# Minibinder design against a YaeF/YiiX permuted papain-like amidase

The target is a permuted papain-like amidase of the YaeF/YiiX (C92) family from Bacillota.

Target sequence: MSNYDKKFIYIVISKTDTALGKLIQKKLGVSYNHCSISLDESLENIFSFGRKELHNVFRAGFVRESKSDGFFAKHKGSYVAVLQIPVTEAQWQQTSECLAQFKQQGGQYKYSLLGLAYCYLGIPVKRKNKYFCSQFVAELLQQAGVHLFDKDESLVRPHDFLSLGAGQVVYKGEIGNYCAA

Starting binder: MKKIKFDLEDDKEEKDFDKAIKILKEALDEFLKNDDDDDDLYKILKKLMKKTKSPKVYKLVVEFLEFMEYFN

Co-folded model of the target and the binder:
Amino acid sequence: MSNYDKKFIYIVISKTDTALGKLIQKKLGVSYNHCSISLDESLENIFSFGRKELHNVFRAGFVRESKSDGFFAKHKGSYVAVLQIPVTEAQWQQTSECLAQFKQQGGQYKYSLLGLAYCYLGIPVKRKNKYFCSQFVAELLQQAGVHLFDKDESLVRPHDFLSLGAGQVVYKGEIGNYCAA
Amino acid sequence: MKKIKFDLEDDKEEKDFDKAIKILKEALDEFLKNDDDDDDLYKILKKLMKKTKSPKVYKLVVEFLEFMEYFN
């Protein structure tokens, strides 16, 4: 595959910069608490599942965030690891199409708190139209032909992406200091 | 079945925590059977906190409630 055909997908693995989050991290052995995906190294368009207010029908679990807007703009001290994964153009296009389907069907999706609880118990549970953050990213990439894990996607936690040999961590640090190369 | 590993100091703490995990799992399984709105999950977990006499179950549920609030 030539360099002209190579595309990249970016997975943003993050953790809180609050004292409470650090305490939870230590007590539960959980280092990262969020996972999202971008097709663009600028990280101005980052996608995941998060729960918003009940009256936001346009964001029914599926959310679009940005390095310079929303949660990260308010929490610039959030620690992130940005994982760059090389993919084929076909895989990149399929990921983009899958994301477009989530965008079009936004009102059908909700955040799966129950799925998250089962994931931390090690029990695979997939629910119709309900996802938590790392499950979403893992299922999206699997559907796009990017096969990263050999376990049920409902068991994928944010830190699992950092144990892969499939990509390269191109940034670790506070999100407020992130600059696209 | 894979277990969540917590930062535990000895075998007795691990066994007590495993018991707390089983209690939490039973509450989650009951919730799943009803296929209720996940917003009601907070209500069930708070009820478990009120009913439990186990400090480990209480602590675990508090940590899950904080964790769920932190994610959204």

All structures and binding effects described here are computed, not measured.

## Step 1: I21Y and D29F

Both swaps fall in the binder's first helix. Ile21 rests against the target's Leu121, while Asp29 hydrogen-bonds to the target's Tyr118. With I21Y and D29F in place, the binder is predicted to bind worse than the starting design, which stays the best so far.

The variant cannot be placed reliably on the target, so its contacts are unknown. Phenylalanine cannot make aspartate's side-chain hydrogen bond, and tyrosine may be too bulky beside Leu121. Either could be responsible.

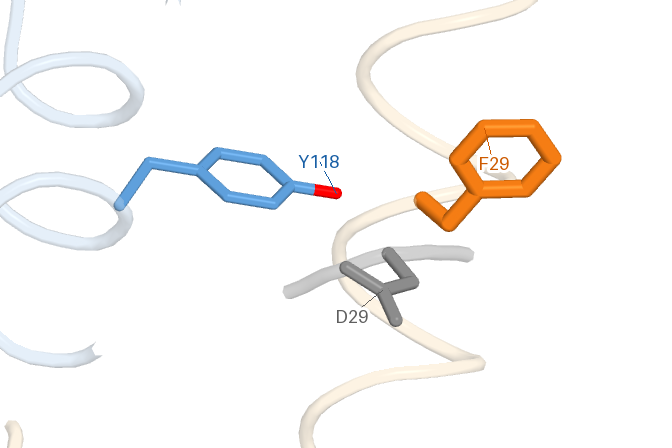
D29F beside the target's Tyr118, with the old side chain in gray, the new one in orange and target residues in blue. Throughout, dashed lines are the polar contacts of just the one model drawn; the discussion ignores those that don't recur across predictions.

## Step 2: F6Y and F67V

The binder's Phe6 lies in a loop and has no lasting contact with the target. Phe67, in the third helix, lies against the target's Leu116 and Tyr120. Versus the best design so far, the pair is expected to bind worse, and it is dropped.

No dependable complex emerges. Valine probably falls short of the hydrophobic surface that the ring covers, although the extra hydroxyl at position 6 could also disturb the binder.

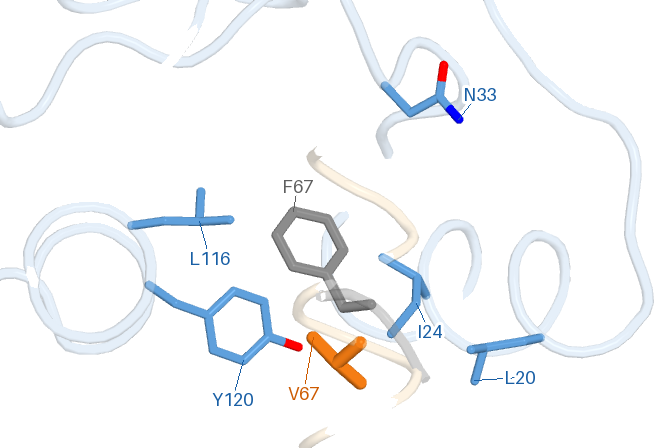
F67V with the target's Leu20, Ile24, Asn33, Leu116 and Tyr120.

## Step 3: Y42W

Tyr42, in the binder's second helix, leans on the target's Leu113. The Y42W variant looks, in the model, like a worse binder than the best design so far, so tyrosine stays.

Its position on the target is uncertain. The larger indole may crowd a spot where the binder's Asp38 and Leu41 also meet Leu113.

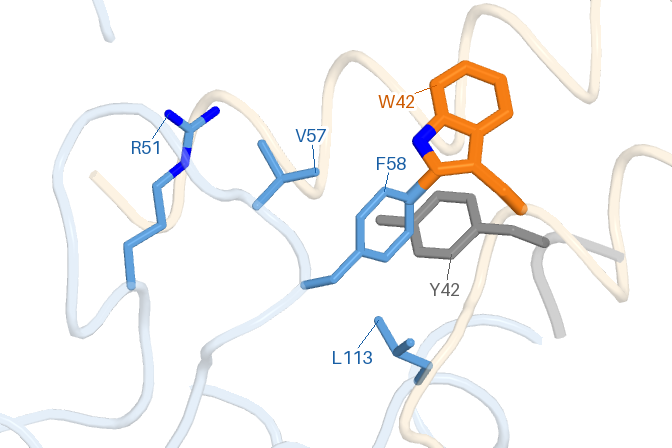
Y42W with the target's Arg51, Val57, Phe58 and Leu113.

## Step 4: F71T

Phe71, at the end of the binder's third helix, contacts the target's Asn33 and Leu116. According to the prediction, F71T binds about as well as the best design so far, and it is not carried forward.

Threonine only grazes the target's Asn33, Tyr111 and Cys133, and the binder shifts. Its Phe17 now meets the target's Leu23, Ile24 and Lys27. Meanwhile, the binder's Asp38 loses its hydrogen bond to the backbone of the target's Leu114, and its Tyr70 leaves Asn33. The gains may offset the losses, which suggests that a similar outcome can hide a rearranged interface.

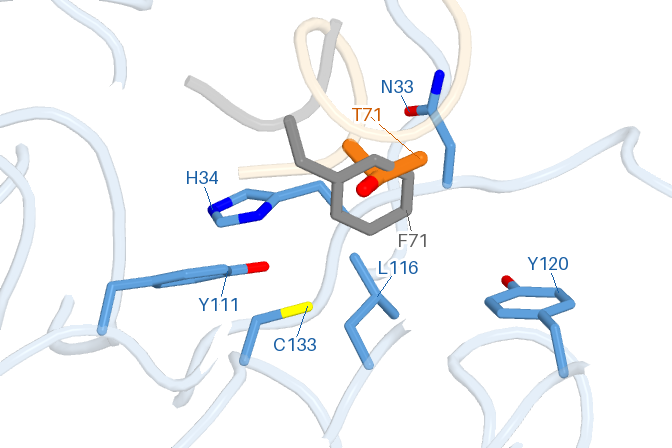
F71T with target residues including Asn33, Tyr111, Leu116 and Cys133.

## Step 5: K2L and K59L

Neither Lys2, in the binder's opening loop, nor Lys59, in its third helix, stays in contact with the target. Together, the swaps leave predicted binding essentially where it is, and neither is kept.

The leucines do not engage the target either. Elsewhere, the binder's Leu32 gains the target's Val125, while its Ile4 leaves Tyr120 and Leu121 and its Asn72 leaves Arg51. Added hydrophobicity seems to offer little where it has nothing to cover.

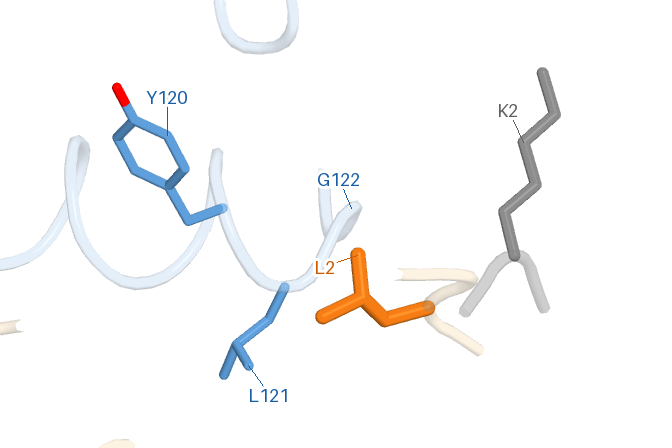
K2L with the target's Tyr120, Leu121 and Gly122, the old binder overlaid on the new pose.

## Step 6: E63Q

Glu63, in the binder's third helix, just brushes the target's Leu28. With E63Q in place, modelled binding is about the same, so the best design so far is unchanged.

Glutamine lightly touches the target's Tyr120, and the binder's Ile4 and Asn72 lose their contacts with Leu121 and Arg51, respectively. The swap removes the charge but preserves length and polarity, so the charge itself appears dispensable in this design.

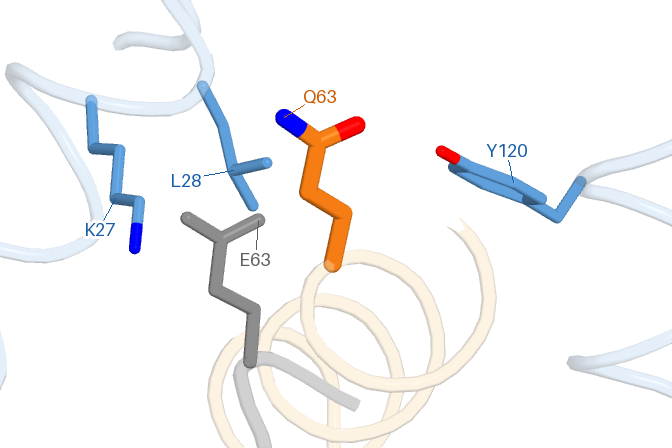
E63Q with the target's Lys27, Leu28 and Tyr120.

## Step 7: D35L

Asp35 sits in the loop between the binder's first two helices, in glancing contact with the target's Arg127. Versus the best design so far, D35L is predicted to bind worse and is set aside.

The model finds no convincing placement, and so faint an original contact hardly explains that. Aspartate may help shape the loop, or its charge may suit the target's nearby Arg127 and Lys130 in a way leucine cannot.

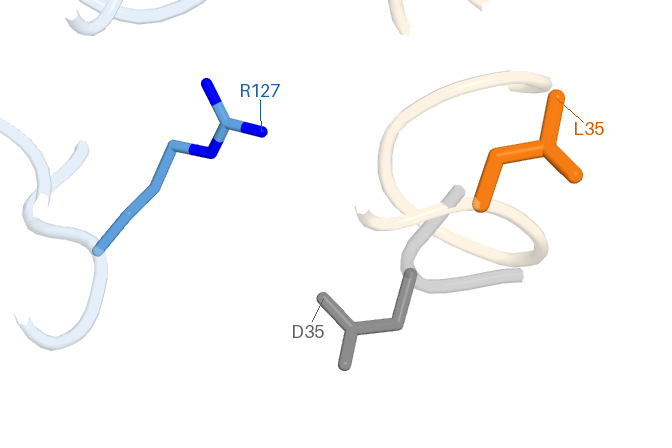
D35L beside the target's Arg127.

## Step 8: L28V

The binder's own Leu28, in the first helix, nestles among the target's Leu114, Ala117 and Tyr118, and its backbone hydrogen-bonds to Tyr118. The L28V variant looks like a far worse binder in the prediction, and leucine is retained.

No trustworthy bound arrangement remains. Valine is only a carbon smaller, but it branches next to the backbone, reaches less far and is less comfortable in a helix. This hydrophobic patch probably needs leucine's length and shape.

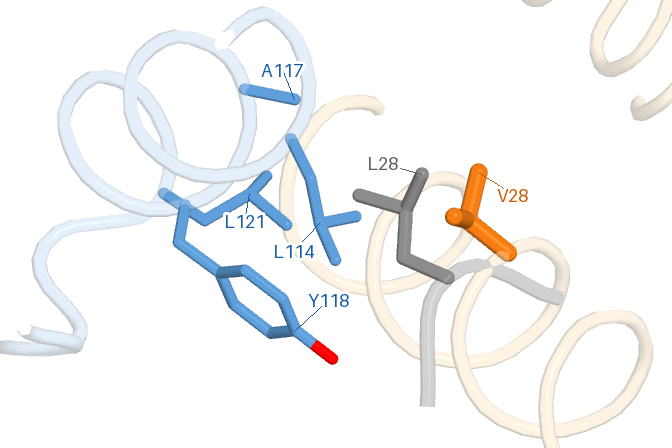
L28V with the target's Leu114, Ala117, Tyr118 and Leu121, the variant overlaid on the earlier design's pose.

## Step 9: E63I

This swap puts isoleucine at the binder's Glu63, the third-helix residue that skims the target's Leu28. According to the prediction, E63I binds worse than the best design so far, so glutamate stays.

The resulting complex is too uncertain to read. Since glutamine is tolerated, losing the charge is an unlikely explanation. The position seems to prefer a long, flexible, polar side chain to a branched hydrophobic one.

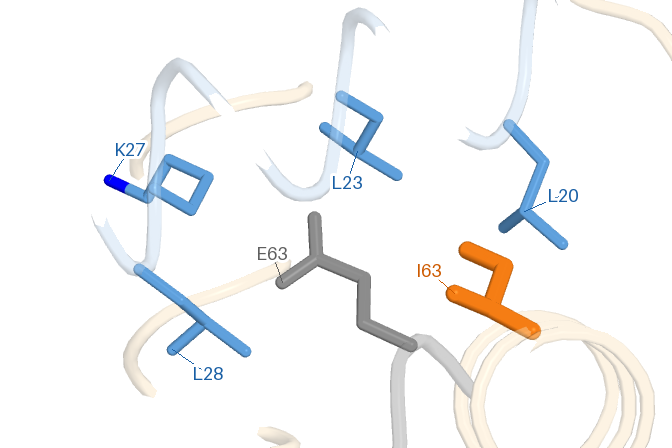
E63I with the target's Leu20, Leu23, Lys27 and Leu28.

## Step 10: L41I and F64S

Leu41, in the binder's second helix, covers the target's Leu113 and Leu114. Phe64, in the third, sits against the target's Tyr120. The pair pushes predicted binding sharply downward and is discarded.

The binder has no well-defined position on the target. Isoleucine moves a branch point within a hydrophobic contact, and serine puts a small polar group where a nonpolar one meets Tyr120. Their effects cannot be separated.

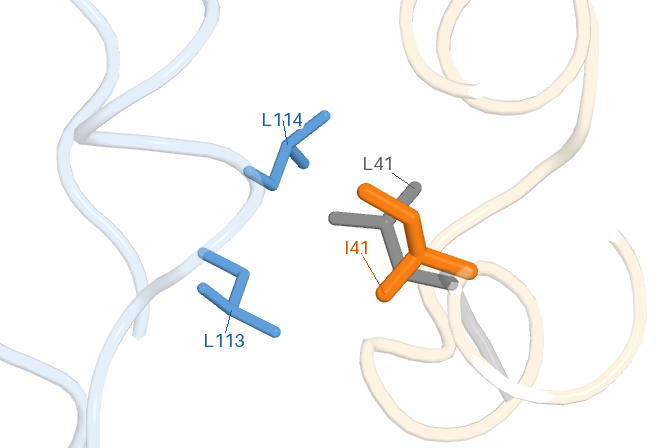
L41I with the target's Leu113 and Leu114.

## Step 11: F64A and F67L

These third-helix rings both touch the target's Tyr120, and the binder's Phe67 also reaches Leu116. With F64A and F67L in place, the binder is expected to bind worse, and neither swap goes forward.

Again, the model offers no reliable contacts. Shrinking both side chains may leave too little surface against Tyr120. Both variants that replace Phe67 fare worse, but each carries another swap, so the case for that ring is only suggestive.

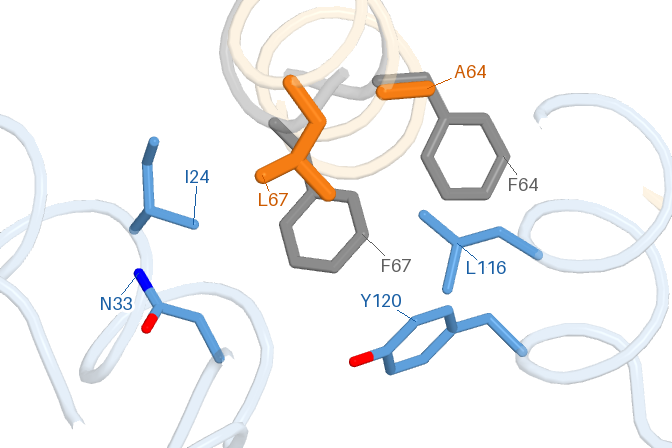
F67L and F64A with the target's Ile24, Asn33, Leu116 and Tyr120, the variant overlaid on the earlier design's pose.

## Step 12: F71M

Methionine replaces the binder's Phe71, the ring that meets the target's Asn33 and Leu116. Versus the best design so far, F71M is predicted to bind better, and it becomes the new best.

Met71 keeps both partners, adds the target's Pro158 and hydrogen-bonds through its backbone to Tyr111. The binder's Asn72 trades packing against the target's Arg51 for a backbone hydrogen bond to it, and also bonds to the backbone of Val57. Farther off, the binder's Leu24 gains Leu121. A long, flexible side chain probably fits here more easily than a rigid ring, while supplying the reach that threonine lacks.

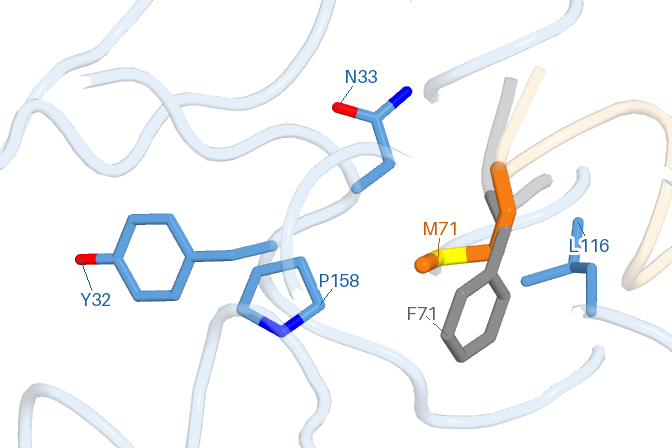
F71M with the target's Tyr32, Asn33, Leu116 and Pro158, the old binder overlaid on the new pose.

## Step 13: I21K

In the design carrying Met71, the first-helix Ile21 makes only slight contact with the target's Leu121. The I21K variant looks like a better binder in the model and is carried forward alongside F71M.

Lysine also just grazes Leu121, so its own contacts do not explain the gain. The binder's Glu63 acquires a hydrogen bond to the target's Tyr120, and its Tyr70 gains contact with Ser31 while losing a hydrogen bond to Gln25. Lysine may suit a partly exposed helical position better than isoleucine.

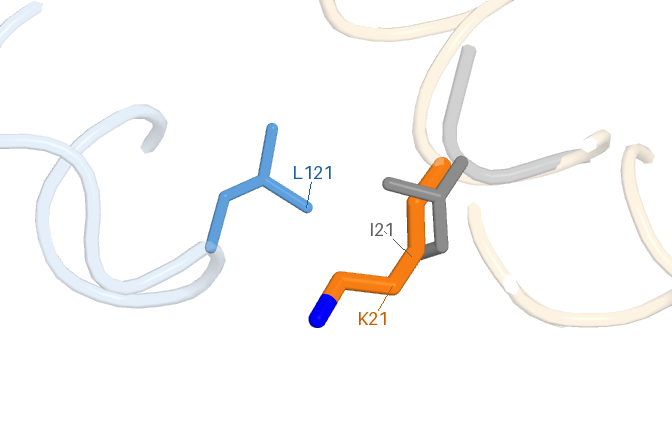
I21K beside the target's Leu121.

## Step 14: L32W

The binder's Leu32, late in the first helix, touches the target's Leu114 and Tyr118. According to the prediction, L32W binds much like the best design so far, and it is not adopted.

Tryptophan preserves those contacts and extends to the target's Val125 and Arg127, while the binder's Phe67 loses Arg157. There appears to be room for a large ring, but the extra surface brings no clear benefit.

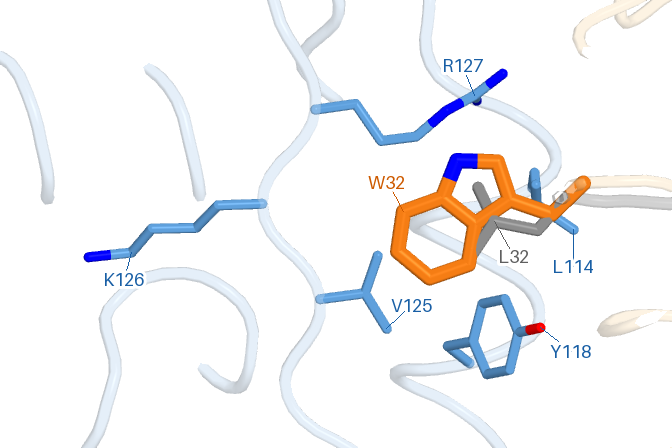
L32W with the target's Leu114, Tyr118, Val125, Lys126 and Arg127.

## Step 15: F64V and N72S

The binder's Phe64 now lies against the target's Ala117 and Tyr120. Its terminal Asn72 touches the target's Tyr111 and Leu113 and makes a backbone hydrogen bond to Arg51. The pair pushes predicted binding strongly upward, and both swaps are kept.

Val64 retains Ala117 and Tyr120. Ser72 keeps the Arg51 bond and the Tyr111 contact but gives up Leu113. The binder's Lys21 now hydrogen-bonds to the backbone of the target's Leu121 and rests on Ile123, and its Asp35 forms a salt bridge with Lys130.

Smaller side chains may let the binder settle more snugly, with valine preserving nonpolar contact that serine or alanine at 64 might not. Neither swap is tested alone, so neither can take the credit.

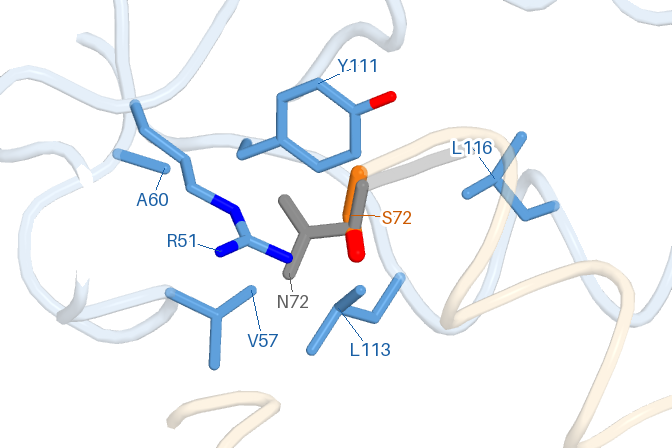
N72S with target residues including Arg51, Val57, Tyr111 and Leu113.

## The final design

The best design overall carries I21K, F64V, F71M and N72S. It is predicted to bind far better than the start, and its interface is modelled with confidence.

Final binder: MKKIKFDLEDDKEEKDFDKAKKILKEALDEFLKNDDDDDDLYKILKKLMKKTKSPKVYKLVVEVLEFMEYMS

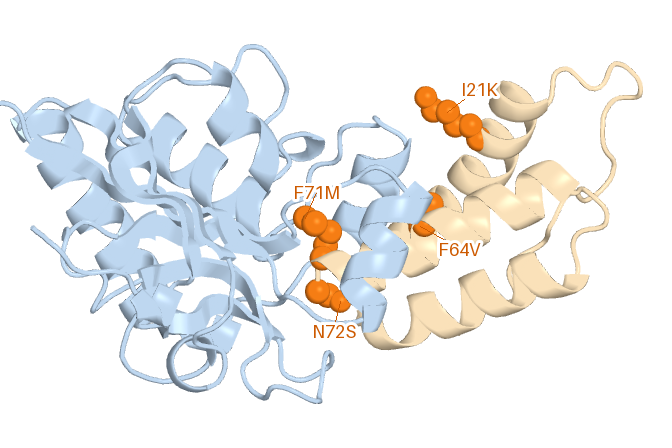
The final complex, with the target in pale blue, the binder in pale orange and the side chains that differ from the start as orange spheres.

## What this target wants from a binder

The predictions favor well-fitted hydrophobic contact along the target's Leu113, Leu114, Leu116, Ala117, Tyr118, Tyr120 and Leu121. The binder's Leu28 has the clearest support, and tyrosine is preferred to tryptophan at 42. Leu41 and Phe67 look worth preserving, though they are only changed in pairs. Position 32 accepts leucine or tryptophan.

Near the binder's C-terminus, the predictions favor flexible methionine at 71, reaching the target's Asn33, Leu116 and Pro158, and compact valine at 64 together with serine at 72. The binder's Tyr70, never swapped, contacts target residues from Gly21 to Asn33.

Around this core, the models favor polar side chains on the binder: lysine at 21, glutamate or glutamine at 63, and aspartate at 35 facing the target's Arg127 and Lys130. The binder's Asp29 and Asp38 supply hydrogen bonds to Tyr118 and to the Leu113–Leu114 backbone, respectively.

The predictions argue against shortening Leu28, enlarging Tyr42, shrinking 64 and 67 together, or putting branched hydrophobic residues at 35 and 63. Extra hydrophobic surface away from the target shows no predicted benefit.